Target, an HTH luxR-type domain-containing protein from an unclassified Mesorhizobium: MPSPTILTRLFDLSPAEARLAAALASGDSLGVAATNANITYRTASTYLGRIFDKTGTHHQAQLVALLKGAYVPVAPSKGE

Starting antibody Fv: VH: DVQLQESGPSLVKPSQTLSLTCSVTGDSLADDSLSWIRKFPGNRLEYMGYVHNPEDKDYNPSLKSRISITRDTSKNQYYLDLNSVTTEDTATYYCANDSDDYWGQGTLVTVSA VL: DIVLTQSPATLSVTPGNSVSLSCRASQSVGRQLHWYQQKSHESPRLLIKYARLLESGIPSRFRGRGRGTRFRLSINSVETEDFGMYFCQQSNDDSTTFGGGTKLEIK

Here is the predicted structure of the unmutated complex.
């Protein structure tokens, strides 16, 4: 599991975005991740949208696979 | 699968409080956000607000003075209270969760003398 | 408040043809723009989250595009089951708002 510091550098995620991404990759739901990070659900949802944009992923399963480091990252398609 | 069902009165008099319950069956949404949305005659949708936990809720600013959204996780139920209703609050009311797109069937509430 | 303007209000199409529905935001919402379908006597159904993420079970003929203030929902080869209302929703700020909707109807 990549650390938040590695995620920040790899995908230009903010520290908060990287922490959320790591929590989702460990199996947390968005609500659980929001509670554990002491942020609102609305804030967590906003961060998730930014994570999708910055990682170039377009499917939640693809994001999780990318963050677990078990697969080669799939570059985003602009035509998506 | 998860199912949501709205329940409550179908007719409410002006100036009273509209109280609705969203009952969840099949699984728990305790870790998720639950929203209330209403559809007016003429097909306009209005987002009313959400509750995630007692300290993580937010309301549409136009309703903030008279709305309350709460939950009872032990009963798998969520509640909407809308105070001081007028005929303009006549609408079909839906509860929905955001992460898995479960919606109730909706309940029509008419506000009339 | 962020205002979402959907156009056209009504779109008439013959099944088999393709359409594109527009949603414009009064200020940037990034990719925090979602699309819902509502058929007669049904609850709204989420089609697309975060501008372009197709929800599970939604046919691939639906496609979302856009970011910032201009968004489109495309339906390639409209089927009879696709007729109904389409709403965009934003959730990027302190509020969540819906657009006024586009009615997709048979020509």
């Amino acid at each position: 599991m990549p650390s938040p510091t590695i995620l920040t550098r790899l995908f230009d995620l903010s520290p908060a975005e990287a922490r959320l991404a790591a929590a989702l990759a460990s199996g947390d739901s968005l609500g659980v991740a929001a509670t554990n990070a002491n942020i609102t659900y609305r804030t967590a949802s906003t961060y998730l949208g930014r994570i999708f944009d910055k990682t170039g992923t377009h499917h939640q399963a693809q994001l999780v696979a990318l963050l677990k480091g078990a697969y080669v990252p799939v570059a985003p398609s602009k035509g998506e | 699968d998860v199912q949501l069902q709205e329940s409550g009165p179908s007719l409410v008099k002006p100036s009273q409080t509209l109280s609705l319950t969203c009952s969840v069956t099949g699984d728990s949404l305790a870790d998720d956000s639950l929203s209330w949305i209403r559809k007016f005659p003429g097909n306009r949708l209005e987002y009313m607000g959400y509750v995630h936990n007692p300290e993580d809720k937010d309301y549409n600013p136009s309703l903030k003075s008279r709305i309350s959204i709460t939950r009872d996780t032990s009963k798998n139920q969520y509640y909407l209270d809308l105070n001081s209703v007028t005929t303009e609050d006549t609408a079909t009311y839906y509860c929905a969760n955001d992460s898995d797109d479960y919606w109730g069937q909706g309940t029509l509430v008419t506000v009339s003398a | 408040d962020i205002v979402l303007t959907q156009s056209p209000a009504t779109l008439s199409v013959t099944p088999g043809n393709s359409v594109s529905l527009s949603c414009r935001a009064s200020q940037s919402v990034g990719r925090q723009l979602h699309w819902y379908q509502q058929k007669s006597h049904e609850s709204p159904r989420l089609l697309i989250k975060y501008a372009r993420l197709l929800e599970s079970g939604i046919p691939s003929r639906f496609r979302g595009r856009g970011r910032g203030t201009r968004f489109r929902l495309s339906i390639n080869s409209v089927e009879t089951e696709d007729f109904g209302m389409y709403f965009c929703q934003q959730s990027n700020d302190d509020s969540t708002t819906f657009g006024g909707g586009t009615k997709l109807e048979i020509k």

The site was a largely helical surface. VH gathered around target Y41 and R42, reaching G31, V32 and T40 as well. VL also bound R42, then continued along the helix from S45 to D53 and out to H58 in a loop.

Binder residues are marked VH or VL and numbered sequentially along each chain, and unmarked residues belong to the target. The parent is the best design so far. All structures and binding effects here are computed predictions, with no experimental measurements behind them.

## Trial 1

VH Y50I with VL D94N gave a large predicted loss. In the parent, VH Y50 in CDR-H2 lay against Y41 and R42 and hydrogen-bonded to the R42 backbone, while VL D94 only grazed R42. The variant could not be placed reliably. Isoleucine has neither ring nor hydroxyl, making it the likelier cause.

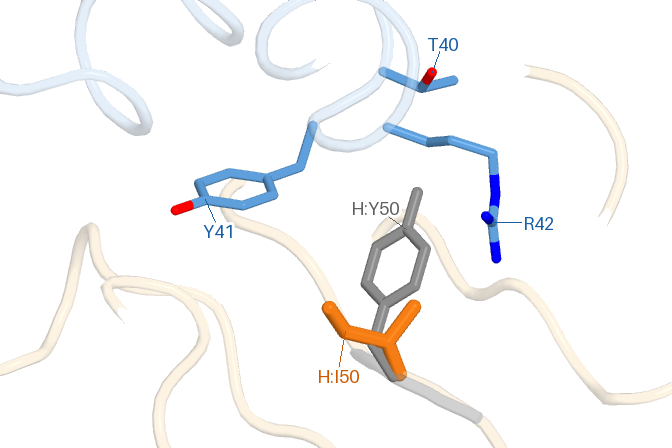
VH Y50I laid onto the parent's pose near T40, Y41 and R42, with the old side chain gray, the new one orange and target residues blue. The close-ups each come from a single predicted structure, whose polar contacts are dashed; the discussion ignores those that don't recur across predictions.

## Trial 2

VH D98Y and VL R31K improved predicted binding, and the variant became the parent. The CDR-H3 tyrosine packed on Y41 as aspartate had, and the CDR-L1 lysine kept the salt bridge to D53. A ring may suit Y41 better than a carboxylate, but the contacts changed too little to explain the gain.

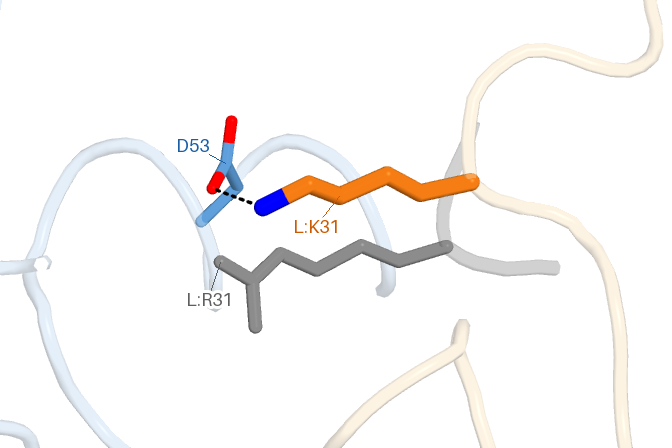
VL R31K with target D53.

## Trial 3

Combining VH Y50P, VH D58E and VL S91R scored far below the parent. No dependable pose emerged. Proline removed the tyrosine that had gripped Y41 and R42, glutamate lengthened R42's salt-bridge partner, and arginine added bulk and charge at the edge of T46. Any of these could have contributed.

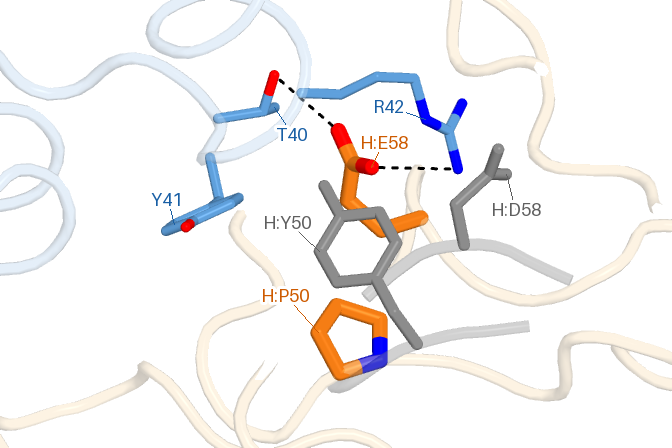
VH D58E and VH Y50P with T40, Y41 and R42.

## Trial 4

VL Y50E with VL D94P was predicted to destabilize the complex severely. VL Y50, in CDR-L2, had hydrogen-bonded to S45 and covered G49 and F52. Glycine leaves a flat patch on a helix, plausibly better suited to a ring than a charge. Proline may also have distorted CDR-L3, though the pose was too uncertain to tell.

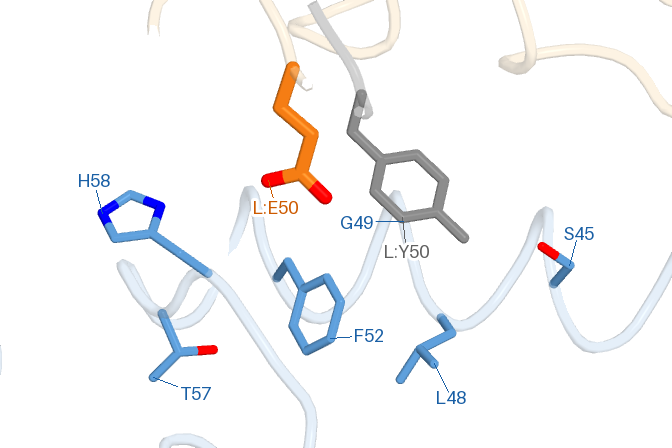
VL Y50E with target residues including S45, G49 and F52.

## Trial 5

With VH D58E and VL Y50K, the modelled interface deteriorated sharply. Again there was no trustworthy pose. A positive charge apparently replaced the ring over G49 and F52 no better than a negative one, although the longer acid at VH 58 may also have upset the pairing with R42.

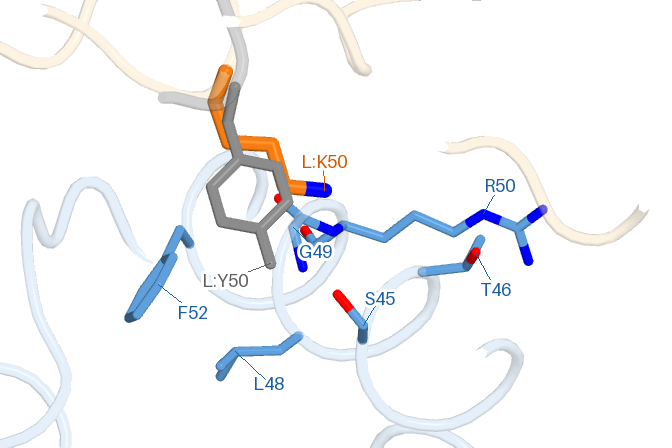
VL Y50K laid onto the parent's pose near S45, G49 and F52.

## Trial 6

VH Y50F and VL L53P reduced predicted binding. Phenylalanine still packed on Y41 and R42 but had no hydroxyl for the backbone hydrogen bond. Proline gave up leucine's contact with F52 and only brushed H58. Keeping the ring may be why this loss was milder than those with isoleucine or proline at VH 50.

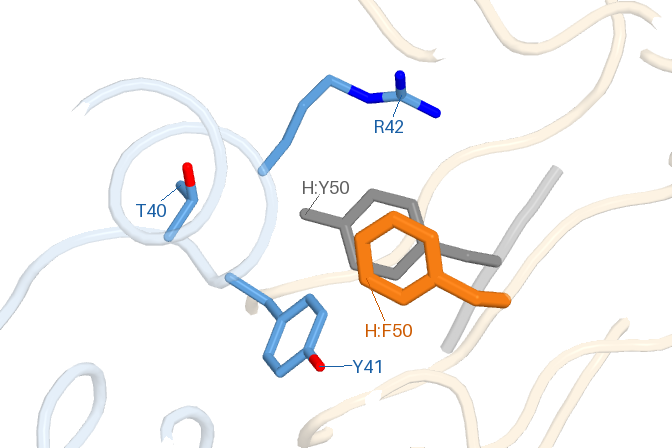
VH Y50F with T40, Y41 and R42.

## Trial 7

The pair VL Y50H and VL T96Q scored below the parent. The smaller histidine ring still covered G49 but lost F52 and the hydrogen bonds to S45. In CDR-L3, glutamine dropped threonine's hydrogen bond to R42, and the neighbouring VL S95 backbone let go of R42 too. Either change could account for the loss.

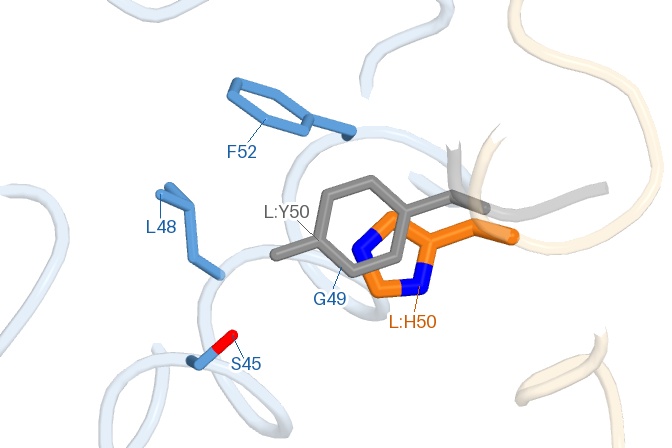
VL Y50H with S45, L48, G49 and F52.

## Trial 8

VH D31I with VL D94N left predicted binding essentially unchanged, and the parent stayed. Isoleucine lost the CDR-H1 aspartate's contacts with G31 and V32, but VH D32 picked up G31 and Y41, perhaps compensating. VL N94 remained marginal to R42. Its apparent harmlessness here points further to VH Y50I in trial 1.

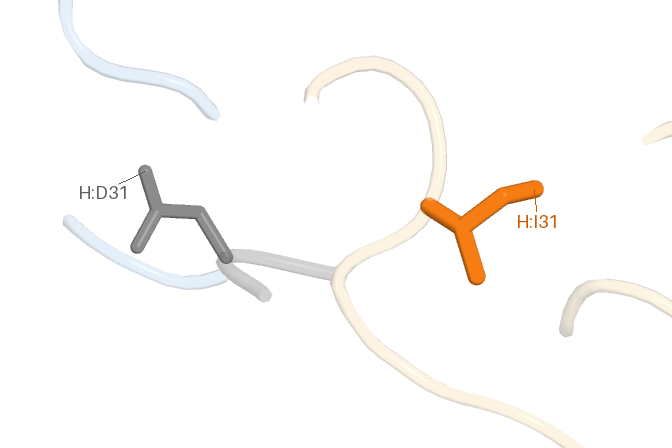
VH D31I, with the parent laid onto the new pose and no target residue close enough to draw.

## Trial 9

VH S33D and VH S99K brought a steep predicted loss. The small VH S33 had sat against Y41, while VH S99 had no lasting target contact. The model settled on no clear pose, so the cause is uncertain, but burying a carboxylate against the Y41 ring could be costly.

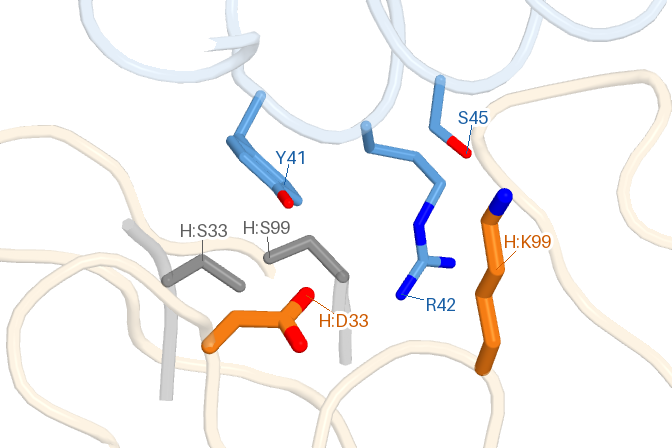
VH S33D and VH S99K with Y41, R42 and S45.

## Trial 10

The modelled interface improved with VH S33A, VL L53I and VL D93E, and all were carried forward. Alanine kept the packing on Y41, and isoleucine held H58 while losing F52. In CDR-L3, glutamate traded aspartate's hydrogen bond to T46 for packing there and a salt bridge to R50. That extra reach is an attractive explanation, but it was not tested alone.

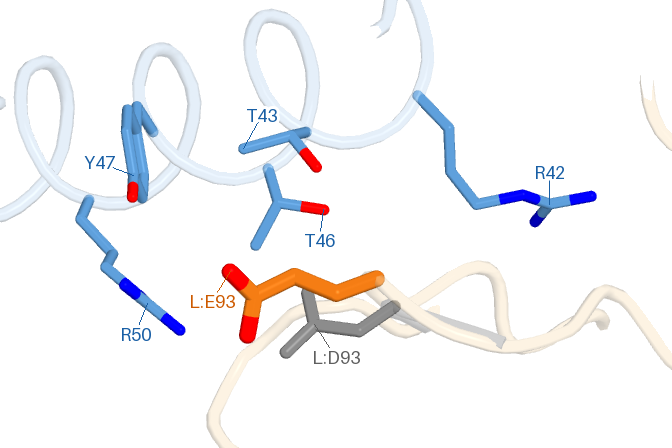
VL D93E with target residues including T46 and R50.

## Trial 11

Together, VH D32S, VH D56S and VL K49W greatly reduced predicted binding. Both serines kept their hydrogen bonds to Y41, though VH S56 no longer packed on it. The framework tryptophan moved onto G49 and F52, while VL Y50 lost F52 and the S45 backbone. The bulky newcomer may have displaced its neighbour.

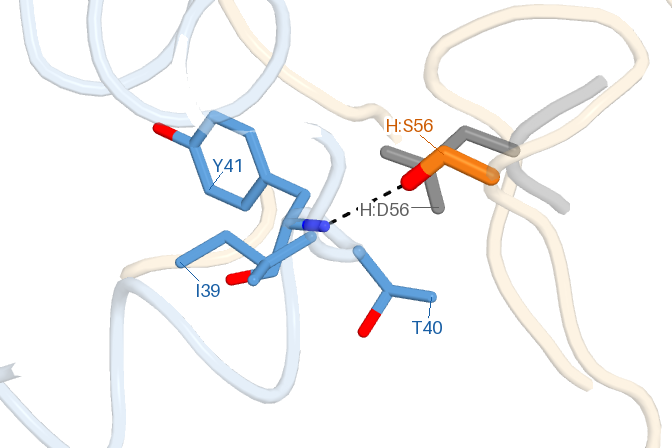
VH D56S with I39, T40 and Y41.

## Trial 12

VH Y50Q plus VL K49Y scored well below the parent, a large drop. Glutamine made only glancing contact with Y41 and R42, losing tyrosine's packing and backbone hydrogen bond. VL Y49 gained a hydrogen bond to the H58 backbone, which did not rescue the design. A polar tip without a ring seemed insufficient at VH 50.

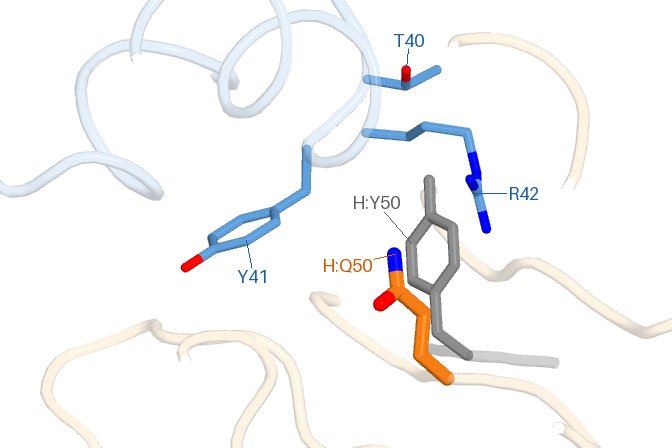
VH Y50Q with T40, Y41 and R42.

## Trial 13

VH Y98Q and VL E93H scored about level with the parent, which was retained. Glutamine lost most of the packing on Y41 and S45, and histidine gave up T46 and the R50 salt bridge. New hydrogen bonds from VH D32 and VH H52 around S29 and G31 may have offset this. Neither replaced side chain appeared indispensable.

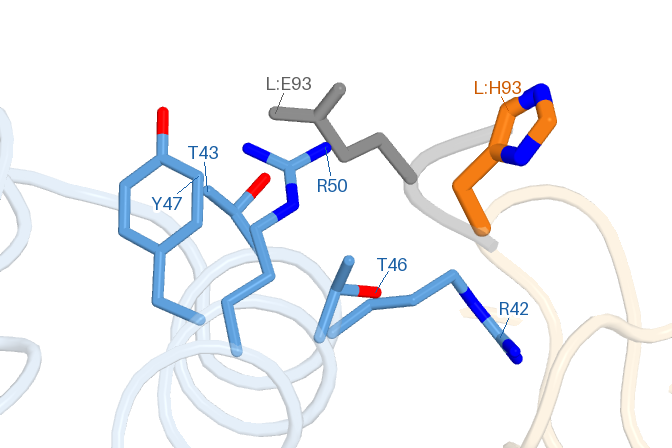
VL E93H with target residues including R42, T46 and R50.

## Trial 14

A large predicted loss followed VH Y98I and VL N92L. Isoleucine fell away from Y41 and S45, and CDR-H1 contacts rearranged, while VL L92 kept its backbone hydrogen bond to R42. Since glutamine at VH 98 had also shed packing without a net cost, the contacts do not explain the size of this drop.

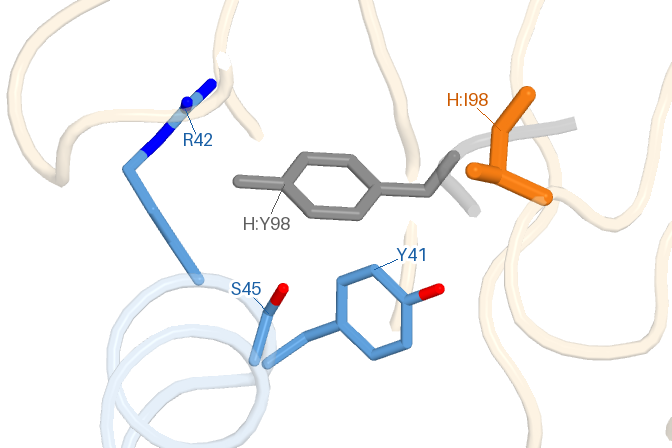
VH Y98I with Y41, R42 and S45.

## Trial 15

VH Y50E and VH D56E were predicted to destabilize the complex heavily. The variant had no convincing pose. An acid near R42 might seem attractive, but it removed the ring from an area that already held VH D58. Lengthening VH D56 may also have spoiled its fit to T40 and the Y41 backbone.

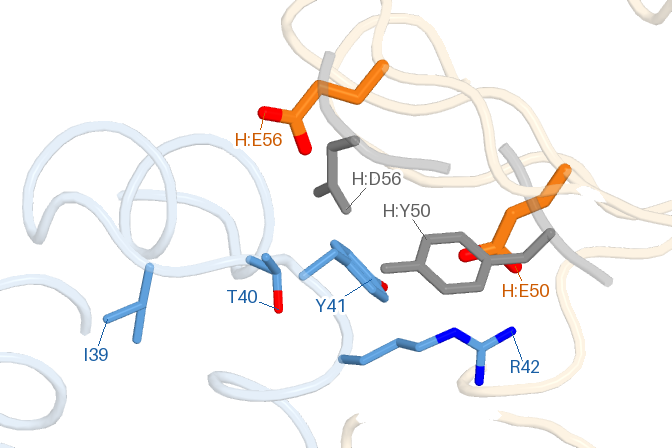
VH Y50E and VH D56E with I39, T40, Y41 and R42.

## Trial 16

VH S99E and VH D100L produced a predicted gain, making this the new parent. Neither CDR-H3 position had touched the target steadily. Glutamate now packed on Y41 and hydrogen-bonded to it, as VH D32 lost its own bond there, and VL R67 regained a salt bridge to D53. Glutamate's reach plausibly helped, though the leucine, still out of contact, could have shaped the loop.

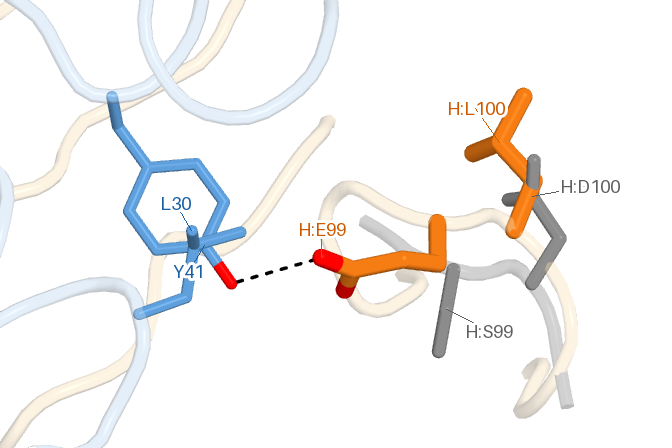
VH S99E and VH D100L near L30 and Y41, with the parent laid onto the new pose.

## Trial 17

With VL Y50K and VL D94E, predicted binding was much reduced. Lysine merely skimmed G49, F52 and D53, and the VL R67 salt bridge to D53 disappeared. VL E94 stayed as peripheral to R42 as aspartate had been, so the missing ring is the stronger suspect.

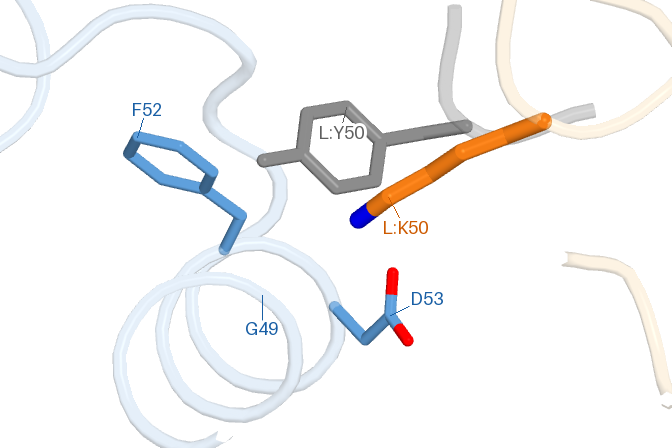
VL Y50K with G49, F52 and D53.

## Trial 18

VL Y50I and VL E93S scored below the parent. Isoleucine left G49 and F52 and only grazed H58. Serine kept T46 but lost R50, and the CDR-L3 backbone lost its hydrogen bonds to R42. Losing R50 had been tolerated in trial 13, suggesting that a branched hydrophobe was a poor substitute for the flat ring.

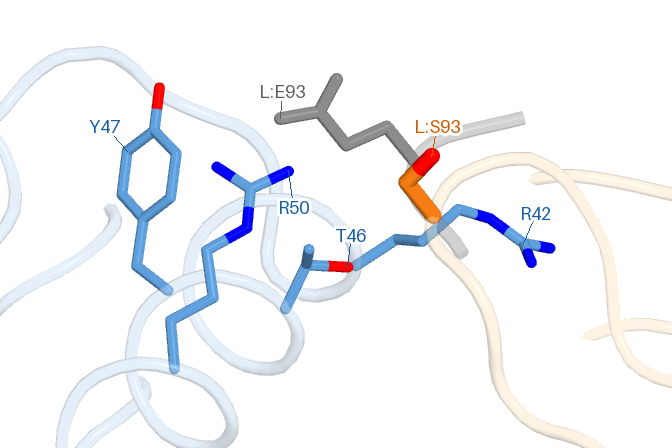
VL E93S with R42, T46, Y47 and R50.

## What the target wants

The best design came from trial 16 and scored far above the start, with a confidently modelled interface. It carried VH S33A, D98Y, S99E and D100L, and VL R31K, L53I and D93E.

Its sequence: VH: DVQLQESGPSLVKPSQTLSLTCSVTGDSLADDALSWIRKFPGNRLEYMGYVHNPEDKDYNPSLKSRISITRDTSKNQYYLDLNSVTTEDTATYYCANYELDYWGQGTLVTVSA VL: DIVLTQSPATLSVTPGNSVSLSCRASQSVGKQLHWYQQKSHESPRLLIKYARILESGIPSRFRGRGRGTRFRLSINSVETEDFGMYFCQQSNEDSTTFGGGTKLEIK

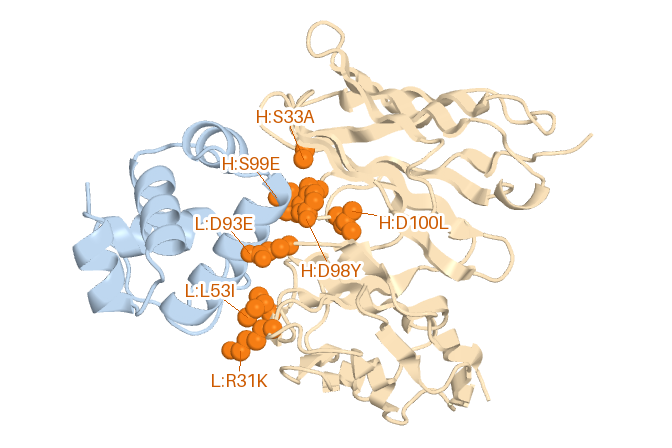
The final complex, with the target pale blue, the binder pale orange and side chains that differ from the start as orange spheres.

The predictions favor keeping two tyrosines: VH Y50 against R42 and its backbone, and VL Y50 across G49 and F52. Every variant replacing either scored lower, although each carried other edits.

Around Y41, they favor a small, uncharged residue at VH 33, aspartate at VH 56 for the backbone, and glutamate at VH 99. Tyrosine fitted at VH 98, though glutamine was tolerated. The target's charges were met by VH D58 and CDR-L3 hydrogen bonds at R42, VL E93 at R50, and VL K31 and VL R67 at D53. A branched hydrophobe at VL 53 covered H58.

The predictions argue against charged or non-aromatic replacements for either tyrosine. More tentatively, they disfavor prolines in the contact loops, large aromatics at VL 49, and longer acids at VH 56 or VH 58.